A methionine lies on a helix of the target, a nuclear transport factor 2 family protein from Flavobacteriaceae, amid a surface that mixes greasy side chains with lysines. The binder facing it is a nanobody of 123 residues. Nothing here has been tested at the bench: the structures and all effects on binding are computed.

Target sequence: MKYTLFLLTLLCILTGCTQQEATSKETVTAYYKAVAEGNYKEMSRLISDSITITAGDYVMPFNKESYYEQFKWDSVFKPSYKVVSIESDSEQVIATVAVSSLRFAFLKNNPLTCSHKIYFHEGKITKLEEITCKDVNWDVWQQERDSLVAWTARNHPELDNFINDLSMKGAIKYKKAVALYVGRGGE

Starting nanobody: QVQLVESGGGLAKPGGSLRLSCVATGTISSNNTMGWYRQAPGKDRELVAEIDSDGSAKYADSVKGRFTISRDDAKNAVYLQMSDLKSEDTAVYYCNIMDVDETEDYFDVDLYWGQGTRVTVSS

Folding the sequences together gives this model.
């Protein structure tokens, strides 16, 4: 880790990259590595005290504590991250990342490949703006989600209302519901 | 690489008793929930009982008062004492462990299932 990051920084200096541009790309690379490794301490070091995620009309503001809860919720689904590209865009970075997870596989949109514009304040990530997602089928996503919710309410009342519980416990219920649903009627 | 091994299944008469055991191989954290599910022929898998690391237990209504779940953390084991068995209890019983590994620097959650042990209650 340290030697790879050190070598990339050194190479960037030797090739004439601006300190700001190289630092921004390195920060984004380190961010997705930390996310993939479940290392929230390193993620937290790379983000501002407030971070906003936007997707169309949805604006999701976080502080570090609430971002940790979102991270724990996501981690239950064992996401894996493949950085497809990282491009500088003035002072921002555009990252295209393919995310595979148990949840996306169930929702039949796996991997989910999206591009984000990443904004910085004082060298730290402050906003992730979703630009576009490739080859996504939102109708199937909703159909699978609604089918799971309805089936779970009927067959596993101990897991009911998991879809509205955005805590780690809610994600665990969601993951259990998926496992039971995909094994229904065939075992 | 945690593996769950169930045992203690078999044939029982109505009103009889069986004790199921499940032992986890490998390392699990001190923050986990252990449980038993069952799947009868032609039906979906259903929760029977679960027990948290603090000893708090939950039971399906169909088994309350007849089944008791317990755990032995020194052995990484969970048990299901089944009493007053009924034909409706006939199923394959699966052990389940949900393991939360959280430190200052790390967070992970794993969900493990056993291969199952068959219980048959002949009427």
């Amino acid at each position: 880790m340290k030697y790879t990051l050190f070598l990339l920084t050194l190479l960037c200096i030797l090739t004439g990259c601006t300190q700001q541009e190289a630092t921004s790309k390195e920060t984004v690379t380190a961010y997705y590595k930390a996310v993939a490794e479940g290392n929230y301490k390193e993620m937290s070091r790379l983000i501002s005290d407030s971070i906003t995620i936007t997707a169309g009309d949805y604006v999701m503001p976080f502080n570090k504590e609430s971002y940790y809860e979102q991270f724990k919720w996501d981690s239950v689904f064992k996401p894996s991250y493949k950085v497809v590209s990282i491009e500088s865009d003035s002072e921002q970075v555009i990252a295209t990342v393919a995310v595979s997870s148990l949840r996306f596989a169930f929702l039949k949109n796996n991997p989910l490949t999206c591009s984000h514009k990443i904004y910085f304040h004082e060298g730290k990530i402050t906003k992730l703006e979703e630009i576009t997602c490739k080859d996504v089928n939102w109708d199937v996503w909703q159909q699978e989600r609604d089918s799971l919710v309805a089936w779970t309410a009927r067959n596993h009342p101990e897991l009911d209302n998991f879809i509205n519980d955005l805590s780690m416990k809610g994600a665990i219920k969601y993951k259990k519901a998926v496992a039971l649903y995909v094994g229904r009627g065939g075992e | 690489q945690v593996q769950l091994v169930e045992s203690g299944g078999g044939l029982a008469k109505p009103g009889g008793s069986l004790r199921l055991s499940c032992v986890a191989t490998g390392t699990i954290s001190s923050n986990n929930t252990m449980g038993w599910y069952r799947q009868a022929p032609g039906k979906d898998r259903e929760l029977v009982a679960e027990i948290d690391s603090d000893g708090s237990a939950k039971y399906a209504d169909s088994v309350k008062g007849r089944f008791t779940i317990s755990r032995d953390d020194a052995k990484n084991a969970v048990y299901l004492q089944m009493s007053d068995l009924k034909s409706e209890d006939t199923a394959v019983y699966y052990c389940n462990i949900m393991d939360v590994d959280e430190t200052e620097d790390y967070f992970d959650v794993d969900l493990y299932w056993g291969q199952g042990t068959r219980v048959t209650v002949s009427s």

Residues are numbered sequentially along each chain, not by an antibody scheme. The nanobody's framework meets the target's Trp151, Glu158 and Leu180, while its third hypervariable loop, CDR3, reaches from Lys41 across Met168 to Lys176. Each trial edits the template, meaning the best design so far, and is compared with it.

## Valine 109 to isoleucine

What is the net effect of changing the binder's valine 109 to isoleucine? A predicted loss in binding. In CDR3, Val109 rests against the target's Val76 and Ile172, and its backbone hydrogen-bonds to Lys78. Isoleucine keeps all of this, so the contacts do not explain the loss, although the extra carbon may crowd a snug fit.

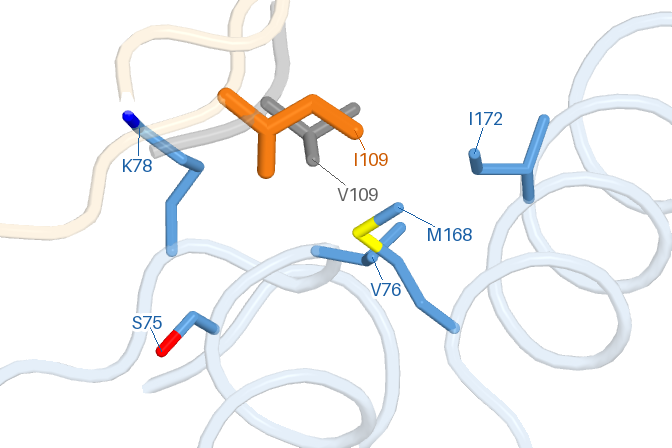
Valine 109 to isoleucine near Val76, Lys78 and Ile172, with the old side chain gray, the new one orange and the target's residues blue. Here and below, any dashes link polar atoms that lie close in one sampled model; the text follows the consensus of the predictions, so the two can differ.

## Phenylalanine 107 to aspartate

Would changing phenylalanine 107 to aspartate improve the template? No, the prediction is a large setback. This CDR3 ring nestles among the target's Phe71, Lys72, Ser75 and Met168, while its backbone bonds to that of Gly38. With aspartate, no reliable complex emerges. A short, charged side chain is probably a poor substitute on this largely nonpolar patch.

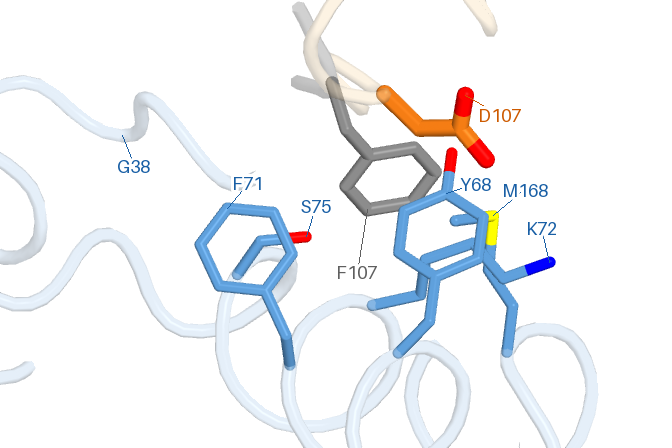
Phenylalanine 107 to aspartate, with the target's Phe71, Lys72, Ser75 and Met168.

## Valine 100 to glutamate

Does valine 100 to glutamate make a stronger binder, a weaker one, or neither? A weaker one, by prediction. Both side chains touch the target's Met168, but a charge is likely less welcome against methionine. Elsewhere in CDR3, Val109 gains a backbone hydrogen bond to the target's Lys175, while Phe107 loses its hold on Gly38 and Phe71.

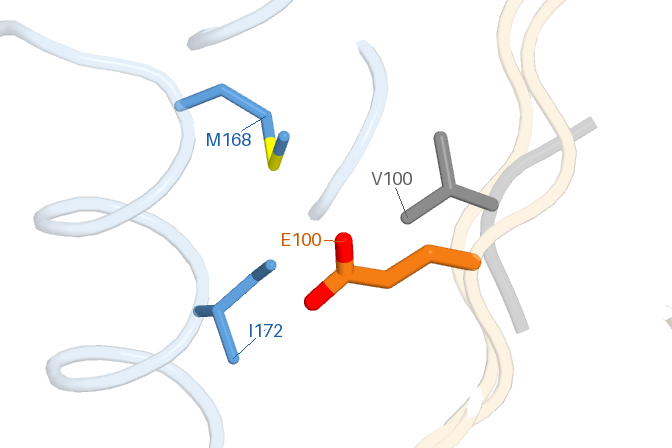
Valine 100 to glutamate beside the target's Met168 and Ile172.

## Phenylalanine 107 to glutamine

Would phenylalanine 107 to glutamine hurt how the binder sticks? Yes, it is predicted to hurt badly. The ring's contacts with the target's Phe71 and Met168 give way to an uncertain binding position. Glutamine is neutral, so charge alone cannot account for the aspartate result, and losing the ring may matter more.

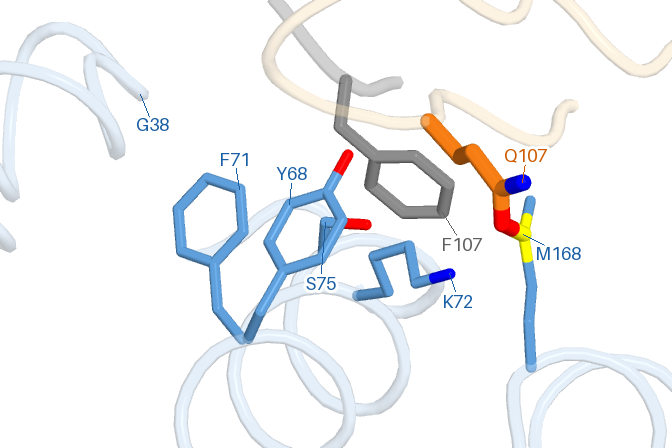
Phenylalanine 107 to glutamine near the target's Gly38, Phe71 and Met168.

## Methionine 98 to tryptophan

What does changing methionine 98 to tryptophan do to binding overall? Essentially no net effect is predicted, and the template stays. Met98, early in CDR3, touches the target's Ile172, and tryptophan extends that contact to Lys175 and Lys176. However, the binder loses Asp105's salt bridge to Lys41, Phe107's backbone bond to Gly38 and Leu111's contact with Lys175. The gains and losses plausibly cancel.

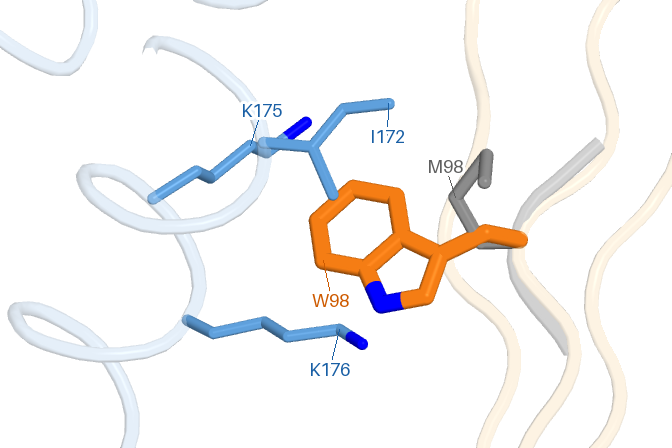
Methionine 98 to tryptophan, with the target's Ile172, Lys175 and Lys176.

## Phenylalanine 107 to glutamate

Would a template carrying phenylalanine 107 to glutamate be an improvement? No, a severe setback is expected. Glutamate might in principle pair with the target's Lys72, which the ring lies against, but the variant has no dependable placement. A nearby opposite charge apparently cannot make up for the lost packing.

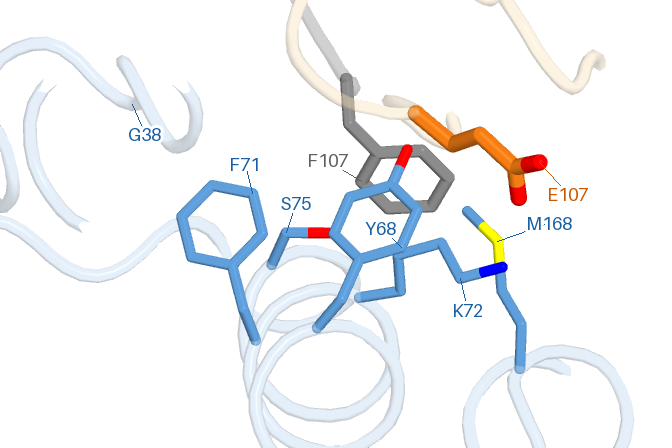
Phenylalanine 107 to glutamate beside the target's Tyr68, Lys72 and Met168.

## Leucine 111 to tryptophan

Where does leucine 111 to tryptophan fall: stronger, weaker or unchanged? Predicted binding is far weaker. Near the end of CDR3, Leu111 leans on the target's Lys175 and Lys176, whose long carbon stems offer a greasy surface. The tryptophan variant cannot be placed with confidence, perhaps because its broad, rigid ring fits those stems less well.

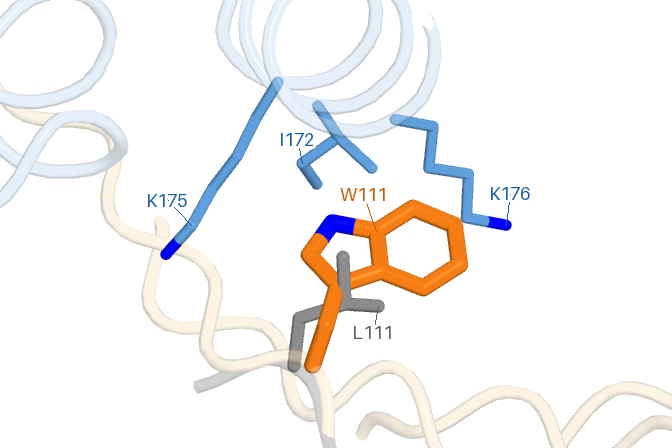
Leucine 111 to tryptophan, laid onto the earlier design's pose, near the target's Ile172, Lys175 and Lys176.

## Phenylalanine 107 to tyrosine

Would phenylalanine 107 to tyrosine harm binding? Yes, the predicted harm is large. Tyrosine keeps the ring that sits between the target's Phe71, Ser75 and Met168 and adds only a hydroxyl, yet the modelled complex becomes unreliable. This suggests that being aromatic is not enough, and that the site has little room for a polar tip.

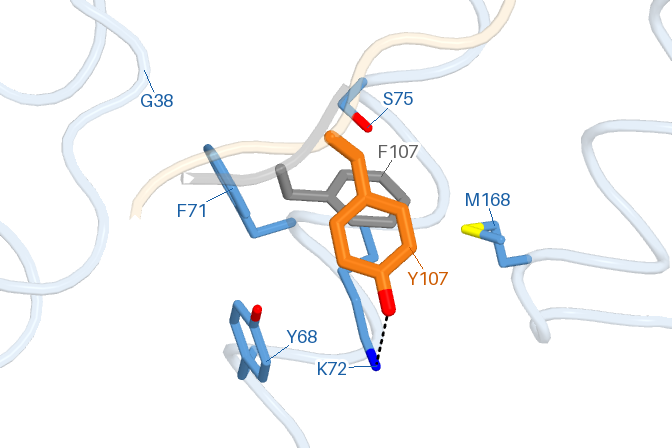
Phenylalanine 107 to tyrosine among the target's Phe71, Ser75 and Met168.

## Phenylalanine 107 to tryptophan

What is the net result of phenylalanine 107 to tryptophan? A large loss in computed binding. Tryptophan offers more surface to the target's Phe71 and Met168, but no convincing arrangement replaces the old one. Together with the other substitutions here, this points to a need for phenylalanine's particular size and nonpolar shape.

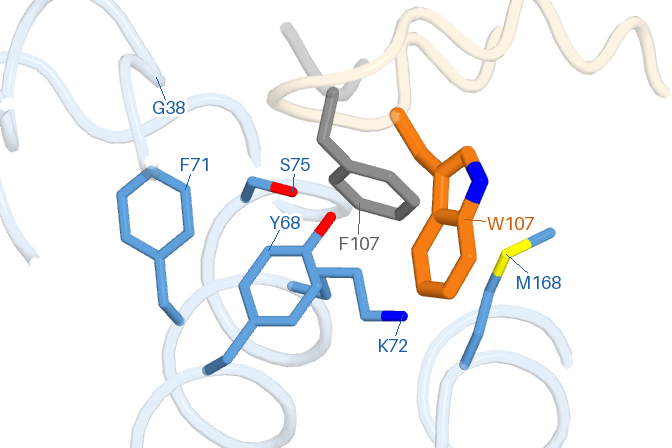
Phenylalanine 107 to tryptophan, with the target's Phe71, Lys72 and Met168.

## Aspartate 108 to serine

Would changing aspartate 108 to serine improve the template? Yes, an improvement is predicted. This CDR3 residue trades a salt bridge with the target's Lys78 for a hydrogen bond to it. Meanwhile, the binder's Met98 gains contact with Lys176, and Val109's backbone bonds to Lys175. The binder's Asp110 already pairs with Lys78, so the charge may have been dispensable, and serine may let the loop settle. Ser108 joins the template.

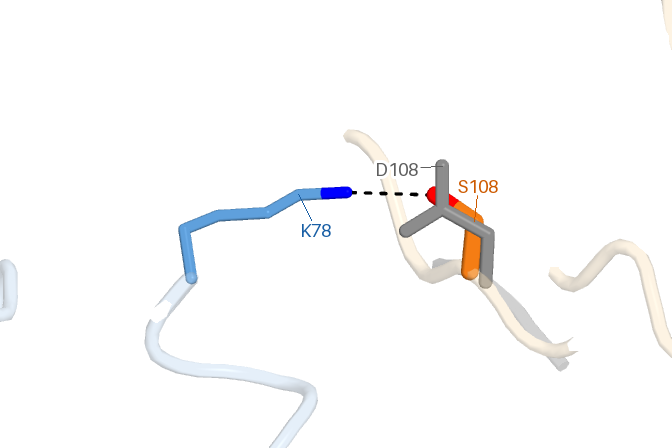
Aspartate 108 to serine beside the target's Lys78.

## Glutamate 102 to tyrosine

Is binding stronger, weaker or the same after glutamate 102 to tyrosine? Stronger, according to the prediction. In the template, this CDR3 glutamate hydrogen-bonds to the target's Tyr68 and forms a salt bridge with Lys72. Tyrosine instead lies against Lys72 and Met168, where a ring can cover nonpolar surface.

The binder's Glu104 also gains backbone bonds to the target's Tyr40 and Lys41, along with contact with Tyr68, although Ser108 loses its bond to Lys78. The new packing and backbone pairing probably outweigh the lost polar contacts. Tyr102 is carried forward.

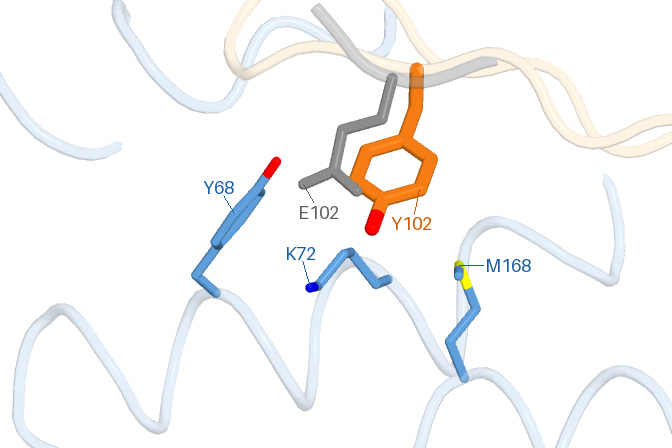
Glutamate 102 to tyrosine near the target's Tyr68, Lys72 and Met168.

## Aspartate 105 to histidine

Would aspartate 105 to histidine weaken the binder's hold? Yes, it is expected to do so sharply. In the current template, this CDR3 residue only grazes the target from Gly38 to Lys41, yet histidine leaves the binder without a credible position. Such light contact does not explain so large an effect. Aspartate may help shape the loop or complement the nearby Lys41.

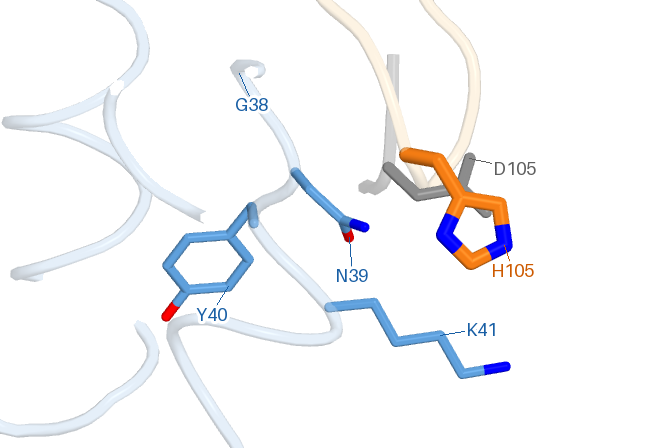
Aspartate 105 to histidine alongside the target's Gly38, Asn39, Tyr40 and Lys41.

## Aspartate 105 to tyrosine

How does binding change on balance with aspartate 105 to tyrosine? The predicted loss is large. The faint contact around the target's Asn39 and Tyr40 again gives way to an unresolved complex. Both replacements remove a negative charge and add a ring, so these trials cannot tell which change is responsible.

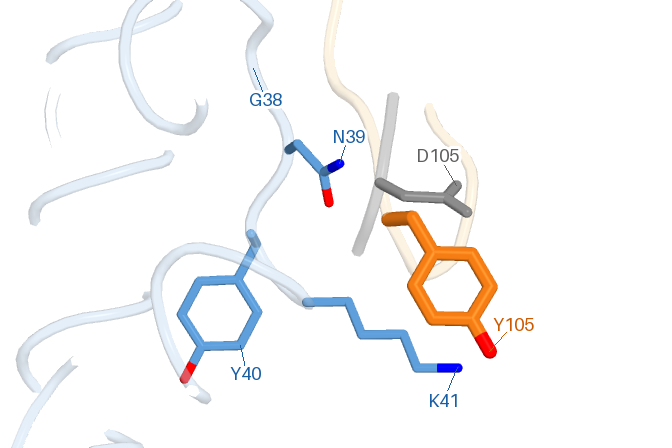
Aspartate 105 to tyrosine near the target's Asn39, Tyr40 and Lys41.

## Leucine 111 to glutamine

Would leucine 111 to glutamine give a better binder? No, it is a major predicted setback. Leu111 now just brushes the target's Lys175, Lys176 and Ala179, but the glutamine variant has no trustworthy fit. Since tryptophan also fares poorly, leucine's compact, nonpolar shape may be what supports this end of the loop.

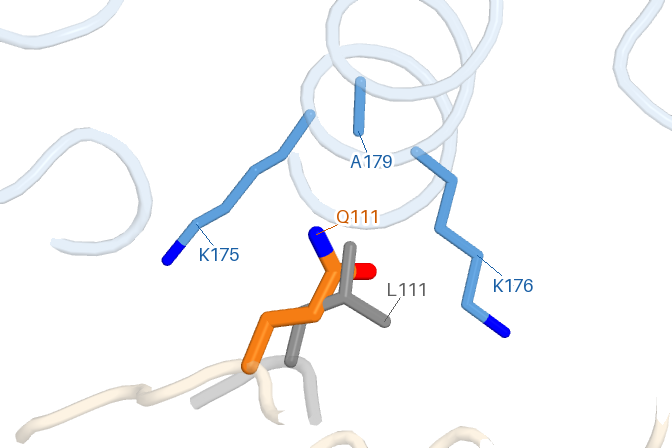
Leucine 111 to glutamine, with the target's Lys175, Lys176 and Ala179.

## Glutamate 104 to aspartate

Does glutamate 104 to aspartate strengthen binding, weaken it or leave it alone? It is modelled as much weaker. In CDR3, Glu104 pairs its backbone with the target's Tyr40 and Lys41 and rests on Tyr68. Aspartate keeps the charge but is a carbon shorter, and no firm placement survives. It may fall short of Tyr68 or favor a different backbone shape.

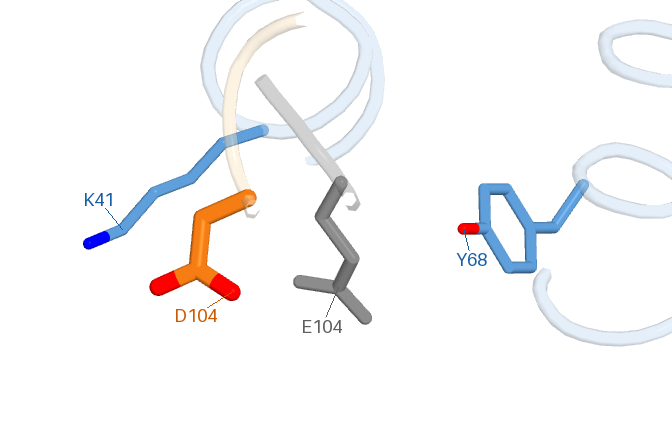
Glutamate 104 to aspartate beside the target's Lys41 and Tyr68.

## Phenylalanine 107 to glycine

Would phenylalanine 107 to glycine hurt binding? Yes, heavily, the prediction says. The ring now touches the target's Val76 as well as Phe71, Lys72, Ser75 and Met168. Glycine removes the side chain altogether, and the complex can no longer be modelled reliably. It likely leaves the patch uncovered and loosens the loop.

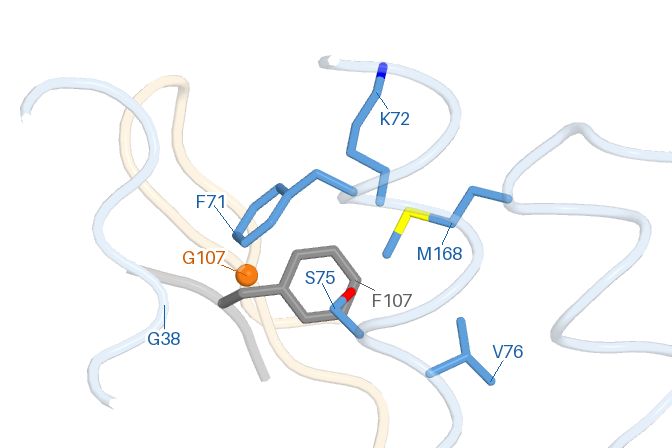
Phenylalanine 107 to glycine among the target's Phe71, Lys72, Ser75, Val76 and Met168.

## Methionine 98 to aspartate

What is the net effect of methionine 98 to aspartate? A gain in predicted binding. Met98 rests on the target's Ile172 and Lys176, whereas aspartate forms a salt bridge with Lys176. That lysine gives up its salt bridge to the binder's Glu50 in CDR2, but gains hydrogen bonds from Asn96 and the framework's Tyr37, which also packs against it.

Since tryptophan's added bulk makes no difference here, the benefit probably comes from surrounding the lysine's charged tip with polar partners. Asp98 enters the template.

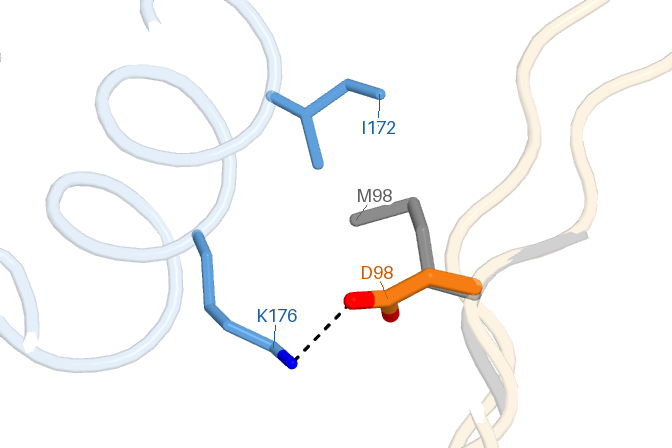
Methionine 98 to aspartate near the target's Ile172 and Lys176.

## Leucine 111 to tryptophan, with Asp98

Would leucine 111 to tryptophan improve the template as it now stands? No, it is a predicted setback, though milder than before. Tryptophan keeps leucine's contacts with the target's Lys175 and Lys176 and adds Ala179. The binder's Glu50 regains its salt bridge to Lys176, and Val109 comes to rest on Lys78.

However, Tyr37 stops packing against Lys176, and Val109 loses both Ile172 and its backbone bond to Lys175. The bigger ring seems to gain surface at its neighbors' expense, so leucine stays.

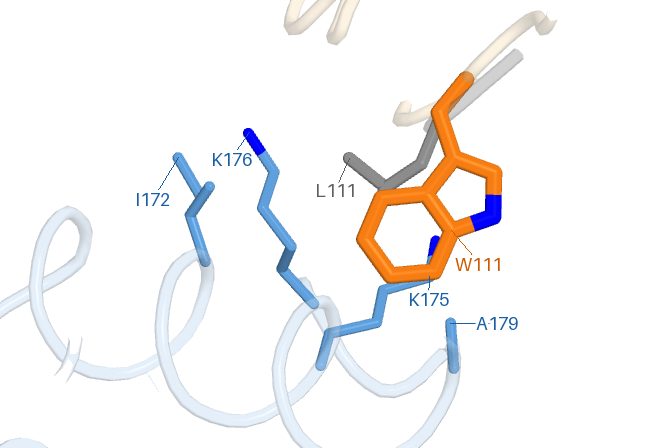
Leucine 111 to tryptophan, with the target's Ile172, Lys175, Lys176 and Ala179.

## What the target asks of a binder

The best design combines aspartate 108 to serine, glutamate 102 to tyrosine and methionine 98 to aspartate. It is predicted to bind far better than the starting nanobody, and its interface is modelled with confidence.

Final nanobody: QVQLVESGGGLAKPGGSLRLSCVATGTISSNNTMGWYRQAPGKDRELVAEIDSDGSAKYADSVKGRFTISRDDAKNAVYLQMSDLKSEDTAVYYCNIDDVDYTEDYFSVDLYWGQGTRVTVSS

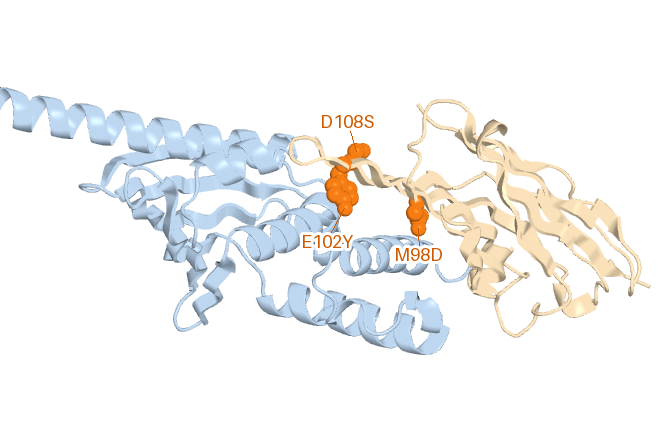
The whole final complex, with the target pale blue, the binder pale orange and the side chains that differ from the start as orange spheres.

The predictions favor closely fitted packing on the target's Val76, Met168 and Ile172. The binder supplies it with phenylalanine at 107, where every replacement tried fares far worse, valines at 100 and 109, and tyrosine at 102. Leucine suits position 111, against the stems of Lys175 and Lys176.

Charge is favored selectively. The binder's Asp98, supported by Tyr37 and Asn96, meets the target's Lys176, and Asp110 pairs with Lys78, while positions 102 and 108 do better with the uncharged tyrosine and serine. Glu104, whose backbone bonds to the target's Tyr40 and Lys41, is best kept, as is its neighbor Asp105. The framework contacts from Asp44, Arg45 and Leu47 persist but go untested.

The predictions argue against an acid at 100, rings at 105, a shorter side chain at 104, and extra bulk at 107, 109 or 111. On this target, they reward a close fit and a well-placed charge more than added surface.